# A minibinder against a nitroreductase domain-containing protein

The starting design was a helical minibinder of 68 residues, modelled against helical and loop regions of a nitroreductase domain-containing protein.

Target sequence: MDFALFRDILQTRRSIREFTQEPVSISDIEDLIDCARYAPSDTNSQTWEFIVVMNADKIKQIEDFTWASLHEIAARATEQGKDREAKLLVKSFGPYATAFSGAPALIVVLSTPYTSKFRERIFDPISFVTPEIWEEEGLKSSCLAAQNLMLAAHAKGLATCPMTGPVLLAEDKLREFLDIPADRGVNMVIALGHPAISPKPVPRKDVSEILRIVE

Starting binder: NEFTEEKVDRMEEIVKDYFENYFSDDTVKNVKDAIDQIREILAAKGITGFDEEDFDLMGMLVELHLAV

A model of the two together, with the target as the first chain:
Amino acid sequence: MDFALFRDILQTRRSIREFTQEPVSISDIEDLIDCARYAPSDTNSQTWEFIVVMNADKIKQIEDFTWASLHEIAARATEQGKDREAKLLVKSFGPYATAFSGAPALIVVLSTPYTSKFRERIFDPISFVTPEIWEEEGLKSSCLAAQNLMLAAHAKGLATCPMTGPVLLAEDKLREFLDIPADRGVNMVIALGHPAISPKPVPRKDVSEILRIVE
Amino acid sequence: NEFTEEKVDRMEEIVKDYFENYFSDDTVKNVKDAIDQIREILAAKGITGFDEEDFDLMGMLVELHLAV
Repeated sequence: MDFALFRDILQTRRSIREFTQEPVSISDIEDLIDCARYAPSDTNSQTWEFIVVMNADKIKQIEDFTWASLHEIAARATEQGKDREAKLLVKSFGPYATAFSGAPALIVVLSTPYTSKFRERIFDPISFVTPEIWEEEGLKSSCLAAQNLMLAAHAKGLATCPMTGPVLLAEDKLREFLDIPADRGVNMVIALGHPAISPKPVPRKDVSEILRIVE
Repeated sequence: NEFTEEKVDRMEEIVKDYFENYFSDDTVKNVKDAIDQIREILAAKGITGFDEEDFDLMGMLVELHLAV
């Protein structure tokens, strides 16, 4: 493996919010999932599932109920004296958080319930941690799979945008629309397509700002 | 100071113009740096009508452009 090539893939992947009209094939989707499933997970629990939405009318419906929720939030913010912020939410954040509507495919990343023999025989019986910790364990693993997916897409010349906005704004509607079981966490929505833009570089913190070596 | 749809449009255009024509990741590390440069650009152009709260709100727009 050429490290410089791999580093370039890691460092040049960007969230892309504008896509061409070129479709994404089911074969490409399957290749991406084949890469994602090799992510590490707690005790090899593989706490991820993927729902792929490729129908333009269904993608539009997801956009519509996301906008409906965003407008409700803006109205609530205005009632509480945050009318300036509400205008920016609608005008600027709305298009940003719904940019997935221009993509030919959405991948809804789910986390599945995490469990293990250690959880069952030791940690739960002694109430060592709260149930929310186990949900977080499942979520961590599904995030790793999502990142593998996005890197694989980039290496294939595709573009992605991981979006938590639709989950923040409209998780209940998304669950209902896609028949997502109650015991699944909705991690993020990944917009997938062919890139229509090449974003300018943005700043990253220096390594020294985020690294502490304990010797 | 009235915060109209027109003022939002002006703020969006200012931030868009900044990222298209002035922004460099060499000199800007965060939202504050970008806002400081925007203040300087507006001053150099004689553009007025934005108070401190307006610049703070522009920070919300800048955050969207810095997404990776």

All structures and outcomes described here were computed, and none was measured by experiment.

Helices 1 and 3 of the binder lay against a helical stretch of the target. Binder Val8, Leu57, Met60 and Leu61 gathered around target Leu88, while binder Leu64 rested on target Ser92, Phe93 and Tyr96. Salt bridges joined binder Asp9 to target Lys91 and binder Glu53 to target Arg84.

The end of binder helix 1 and the loop after it met the target loop running from Lys200 to Arg204. The binder's last residues, Ala67 and Val68, made backbone hydrogen bonds to another target loop, at Arg13, Arg14 and Ser15. Each mutant was compared with the current lead, initially this design.

## 1. Asp25 to Trp and Leu57 to His

Swapping binder Asp25 to Trp and Leu57 to His gave a mutant that ranked lower, and the starting design stayed. Asp25 had lain against target Pro201, Val202 and Pro203, and Leu57 against target Arg84, Glu85 and Leu88. The mutant could not be placed reliably. Either a bulky ring in the loop or a polar one on helix 3 may have been responsible.

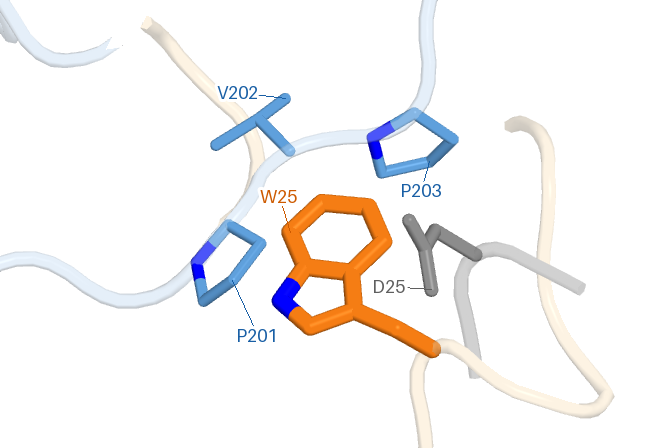
Binder Asp25 to Trp beside target Pro201, Val202 and Pro203, with the old side chain gray, the new one orange and the target residues blue. Only one of the repeated predictions is pictured each time, with dashes for its possible hydrogen bonds; the text goes by what most predictions agree on, which may be fewer bonds.

## 2. Glu12 to Asn

Glu12 to Asn, in binder helix 1, came out ahead in the prediction and gave the new lead. Glutamate had leaned on target Lys91 and hydrogen-bonded to target Ser92, and asparagine kept only the hydrogen bond. A short, neutral amide may suit the distance to the serine, although the contacts alone did not explain the gain.

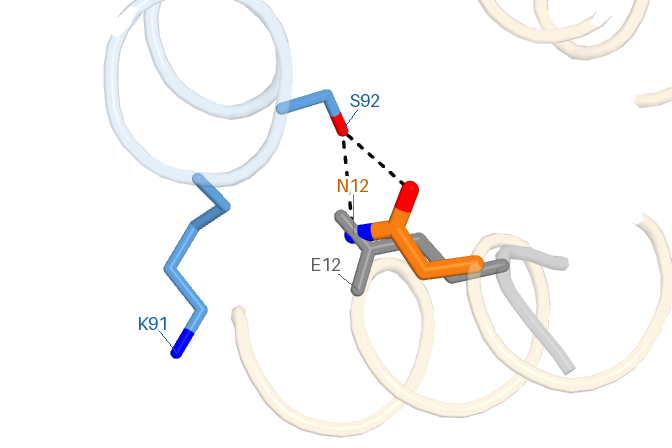
Binder Glu12 to Asn, with target Lys91 and Ser92.

## 3. Phe23 to Tyr and Val68 to Asp

With Phe23 to Tyr and Val68 to Asp, the binder ranked far higher, and both swaps were carried forward. Phe23, in the loop after helix 1, had only grazed the target. Tyrosine, which adds a hydroxyl to the ring, settled against target Lys200, bonded to it through its own backbone, and formed a hydrogen bond to the backbone of target Pro201.

Val68 had offered a nonpolar side chain to target Val202 and Arg204. Aspartate formed salt bridges with target Arg13, Arg14 and Arg204, along with hydrogen bonds to the side chain and backbone of target Ser15. A carboxylate is a natural partner for clustered arginines, though this mutant could not show how the two swaps shared the gain.

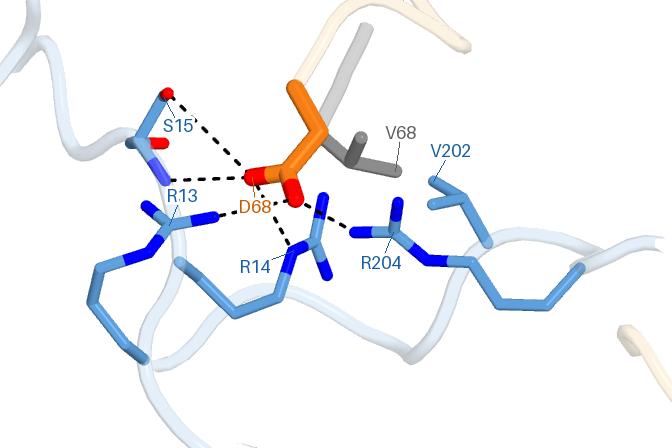
Binder Val68 to Asp among target Arg13, Arg14, Ser15, Val202 and Arg204.

## 4. Tyr23 to Phe and Asp68 to Glu

The binder carrying Tyr23 to Phe and Asp68 to Glu was inferior by the score and was set aside. Phenylalanine lost the hydrogen bonds to target Lys200 and Pro201. Glutamate kept salt bridges to target Arg14 and Arg204, but gave up Arg13 and part of the bonding to Ser15. The missing hydroxyl, the longer acid or both could account for the decline.

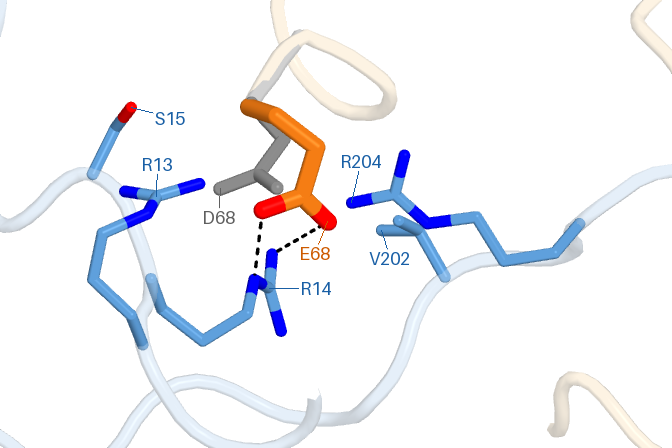
Binder Asp68 to Glu, with target Arg13, Arg14, Ser15, Val202 and Arg204.

## 5. Asn30 to Val

Changing binder Asn30 to Val left the ranking about the same, so the current lead stood. Neither side chain made lasting contact with the target from this loop position, which probably explains why trading an amide for a hydrocarbon mattered little.

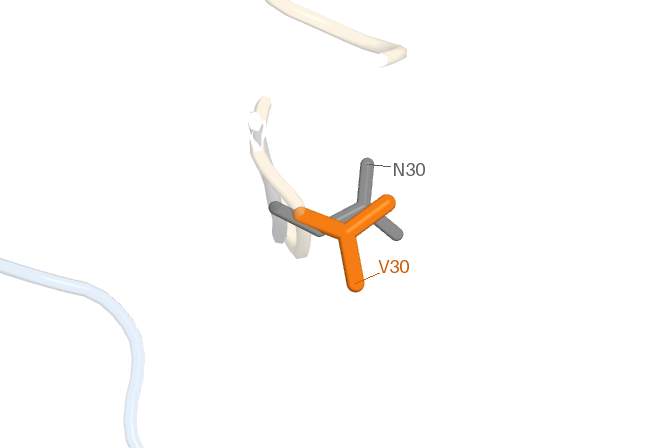
Binder Asn30 to Val, with no target residue near enough to be drawn.

## 6. Asn30 to Leu and Asp68 to Gln

Together, binder Asn30 to Leu and Asp68 to Gln were predicted to destabilize the complex greatly, and neither was kept. No dependable binding arrangement emerged. Glutamine can form hydrogen bonds but lacks the charge with which Asp68 had engaged the target arginines. It was the likelier cause, since Asn30 had no steady partner on the target, but an effect of the leucine could not be excluded.

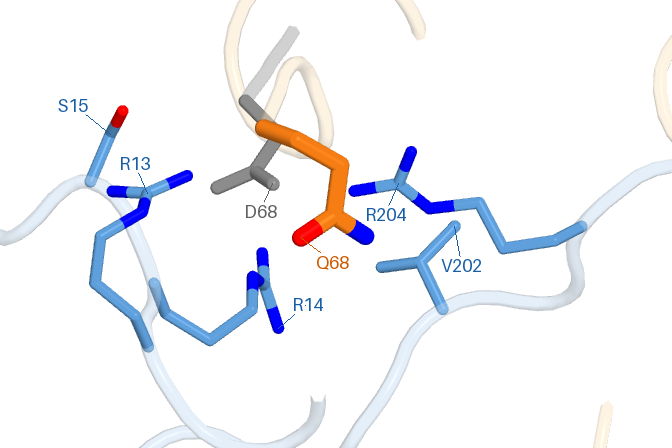
Binder Asp68 to Gln, with target Arg13, Arg14, Ser15, Val202 and Arg204.

## 7. Asp9 to Met and Leu64 to Gln

The binder swaps Asp9 to Met and Leu64 to Gln came out behind in the prediction and were dropped. In helix 1, methionine touched target Lys91 without a salt bridge, and binder Glu5 paired with that lysine instead. In helix 3, glutamine stayed against target Tyr96 but lost Ser92 and Phe93. A polar amide plausibly covers this aromatic patch less well than leucine, although neither swap was tested alone.

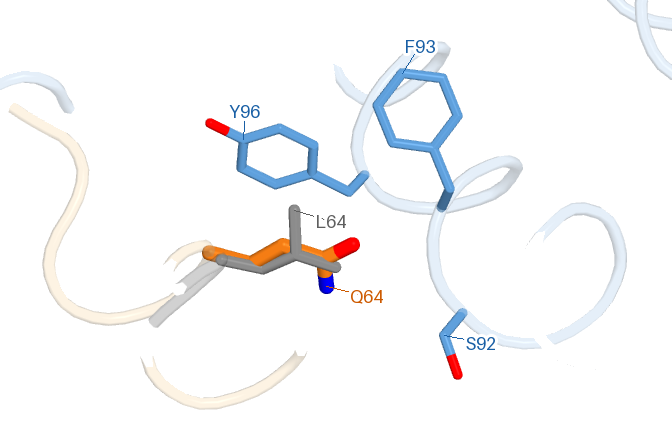
Binder Leu64 to Gln beside target Ser92, Phe93 and Tyr96.

## 8. Asp68 to Asn

On its own, binder Asp68 to Asn ranked lower, and aspartate was retained. Asparagine is almost the same size but neutral. All the salt bridges at this position disappeared, leaving only a hydrogen bond between its backbone and that of target Ser15. This close comparison suggested that the site rewarded side-chain charge, which a similar shape could not replace.

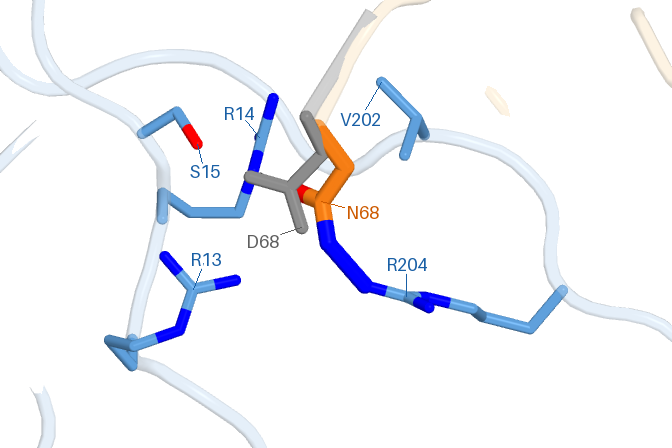
Binder Asp68 to Asn among target Arg13, Arg14, Ser15, Val202 and Arg204.

## 9. Arg39 to Lys

Arg39 to Lys, in binder helix 2, finished roughly level with the current lead and was not adopted. The swap preserved the positive charge, and neither residue engaged the target consistently.

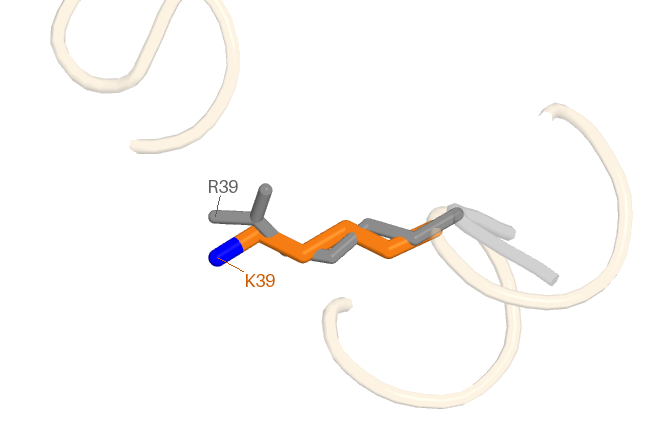
Binder Arg39 to Lys, too far from the target for any of its residues to be drawn.

## 10. Glu53 to Phe

The swap of Glu53 to Phe in binder helix 3 was inferior by the score, so glutamate stayed. It had formed a salt bridge with target Arg84 while lying near the like charge of target Glu85. Phenylalanine removed both interactions and merely brushed Arg84. Relief from the repulsion apparently did not repay the lost pairing.

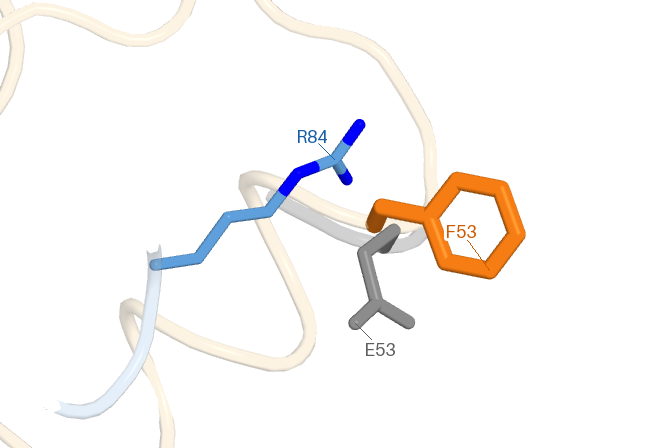
Binder Glu53 to Phe beside target Arg84.

## 11. Asp9 to Trp and Tyr23 to Leu

Combining binder Asp9 to Trp with Tyr23 to Leu put the mutant far behind in the prediction, and the current lead held. Tryptophan surrendered the salt bridge to target Lys91 and found no regular partner. Leucine, lacking both ring and hydroxyl, lost the contacts with target Lys200 and only skimmed Pro201. New salt bridges from binder Glu5 to target Lys91 and from binder Lys29 to target Asp206 evidently did not compensate. The cost of each swap remained unresolved.

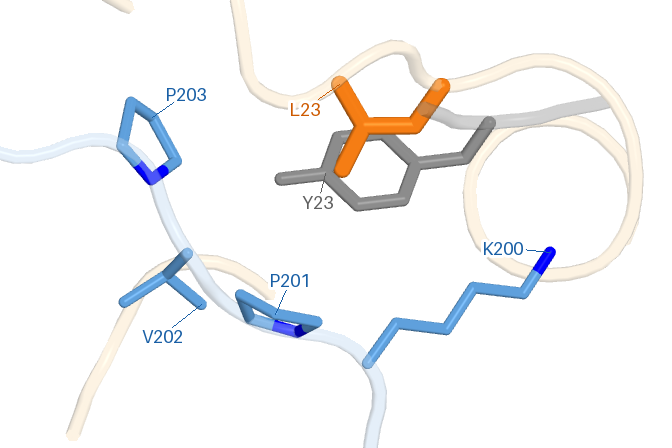
Binder Tyr23 to Leu, with target Lys200, Pro201, Val202 and Pro203.

## 12. Asp68 to Leu

Binder Asp68 to Leu ranked far lower and was rejected. The prediction gave no trustworthy placement from which to read new contacts. Leucine branches much as aspartate does, but its side chain can form neither salt bridges nor hydrogen bonds, so it presumably left the target arginines and Ser15 poorly satisfied.

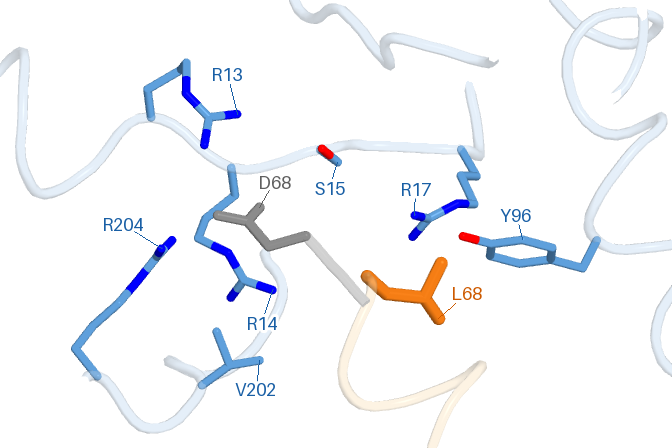
Binder Asp68 to Leu, laid onto the earlier design's pose, with target Arg13, Arg14, Ser15, Arg17, Tyr96, Val202 and Arg204.

## 13. Asp68 to Tyr

A large destabilization of the complex was predicted for binder Asp68 to Tyr, and aspartate again remained. This mutant's position on the target was also uncertain. An aromatic ring can stack on arginine and a hydroxyl can form hydrogen bonds, yet neither seemed to substitute for a compact carboxylate here.

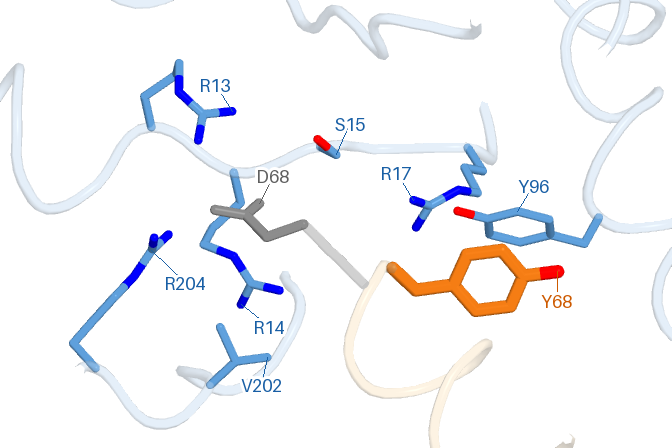
Binder Asp68 to Tyr, superimposed on the earlier design's pose, with target Arg13, Arg14, Ser15, Arg17, Tyr96, Val202 and Arg204.

## 14. Glu20 to Trp

Glu20 to Trp, in binder helix 1, made no appreciable difference to the ranking and was not taken up. Both residues hydrogen-bonded to target Lys200 through the binder's backbone. A main-chain contact can survive a large change in side-chain size and charge, which probably explains the tolerance.

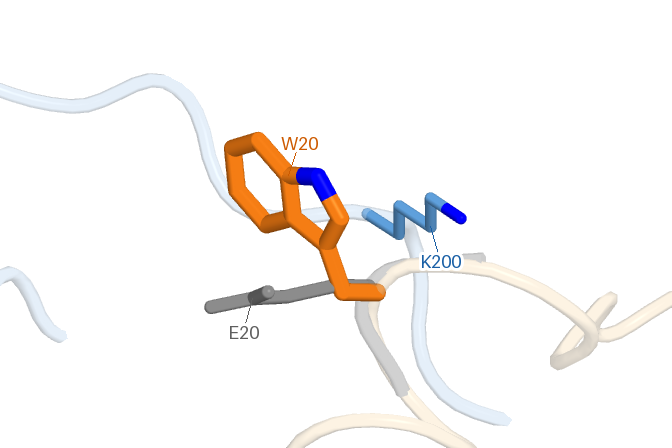
Binder Glu20 to Trp beside target Lys200.

## 15. Leu57 to Ala

Trimming Leu57 to Ala in binder helix 3 was superior by the score, and this mutant became the current lead. Leucine had touched target Arg84 and Leu88, whereas alanine touched only Leu88. Binder Phe3 gained contact with target Leu88 and a backbone hydrogen bond to target Lys87. Binder Glu53 bonded through its backbone to target Arg84 and no longer lay close to target Glu85, while binder Glu20 lost its bond to target Lys200. The smaller side chain may have let its neighbors settle more favorably against the target helix.

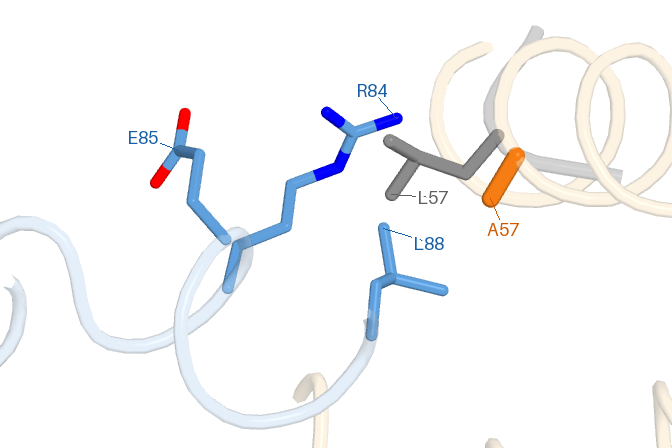
Binder Leu57 to Ala, with target Arg84, Glu85 and Leu88.

## 16. Asp25 to Ala

Binder Asp25 to Ala ranked about even with the current lead, which kept its aspartate. Both residues rested on target Pro201, suggesting that this loop contact did not need a charge. Backbone hydrogen bonds from binder Phe19 and Glu20 to target Lys200 returned without a clear benefit.

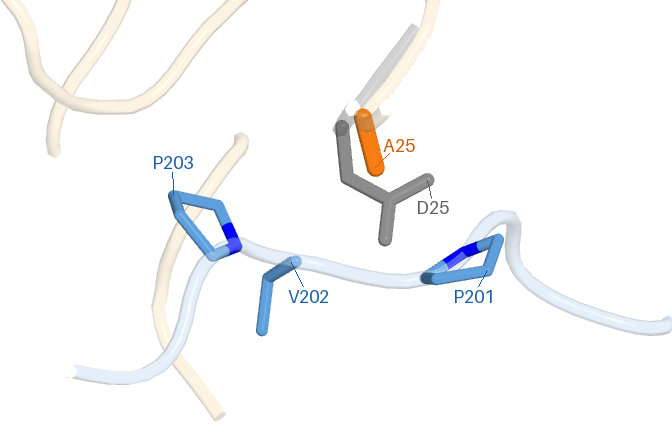
Binder Asp25 to Ala beside target Pro201, Val202 and Pro203.

## 17. Leu61 to Ile

Leu61 to Ile, in binder helix 3, was predicted to stabilize the complex and was kept. In the current lead, Leu61 had made only glancing contact with target Ser92, whereas isoleucine sat against target Leu88. Moving the branch closer to the backbone may have improved the nonpolar fit. The gain came even though binder Asp56 lost a salt bridge to target Arg84 and binder Leu66 lost contact with target Val202.

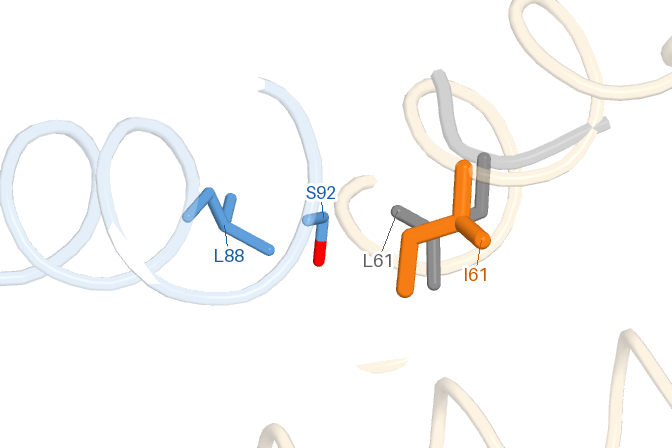
Binder Leu61 to Ile, with target Leu88 and Ser92.

## The final design and the target's preferences

The best design of the series combined Glu12 to Asn, Phe23 to Tyr, Leu57 to Ala, Leu61 to Ile and Val68 to Asp. It ranked far higher than the start, and its interface was predicted with confidence.

Final binder: NEFTEEKVDRMNEIVKDYFENYYSDDTVKNVKDAIDQIREILAAKGITGFDEEDFDAMGMIVELHLAD

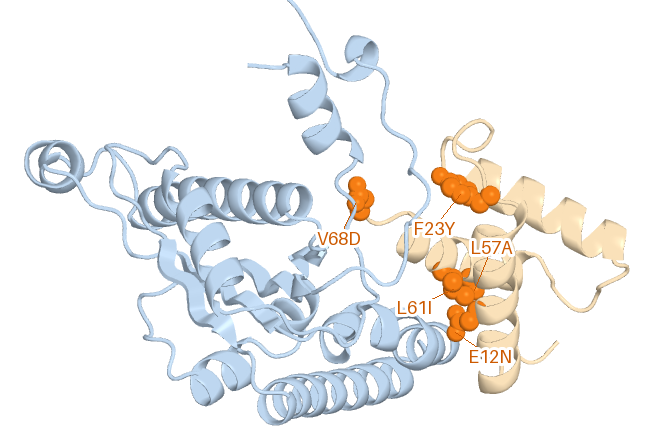
The whole final complex, with the target pale blue, the binder pale orange and the side chains that differ from the start as orange spheres.

The predictions most clearly favored a short, acidic side chain at binder position 68, facing target Arg13, Arg14, Ser15 and Arg204. Asparagine there ranked lower, and leucine and tyrosine far lower. They also favored Tyr23 against target Lys200 and Pro201, although that position was only ever changed alongside another.

Along the target's helical surface, the preferred binder had a small Ala57 and a branched Ile61 joining Val8 and Met60 around target Leu88. Binder Asn12 suited target Ser92, and binder Glu53 outranked phenylalanine beside target Arg84. Paired swaps gave weaker support for keeping an acid at binder position 9, opposite target Lys91, and a leucine at 64, over target Phe93 and Tyr96.

Binder positions 20, 25, 30 and 39 each tolerated the single swap tried there. Overall, the predictions favored compact nonpolar packing around target Leu88, and argued against trading the acidic and hydrogen-bonding side chains that engaged the target's basic residues for hydrophobic bulk.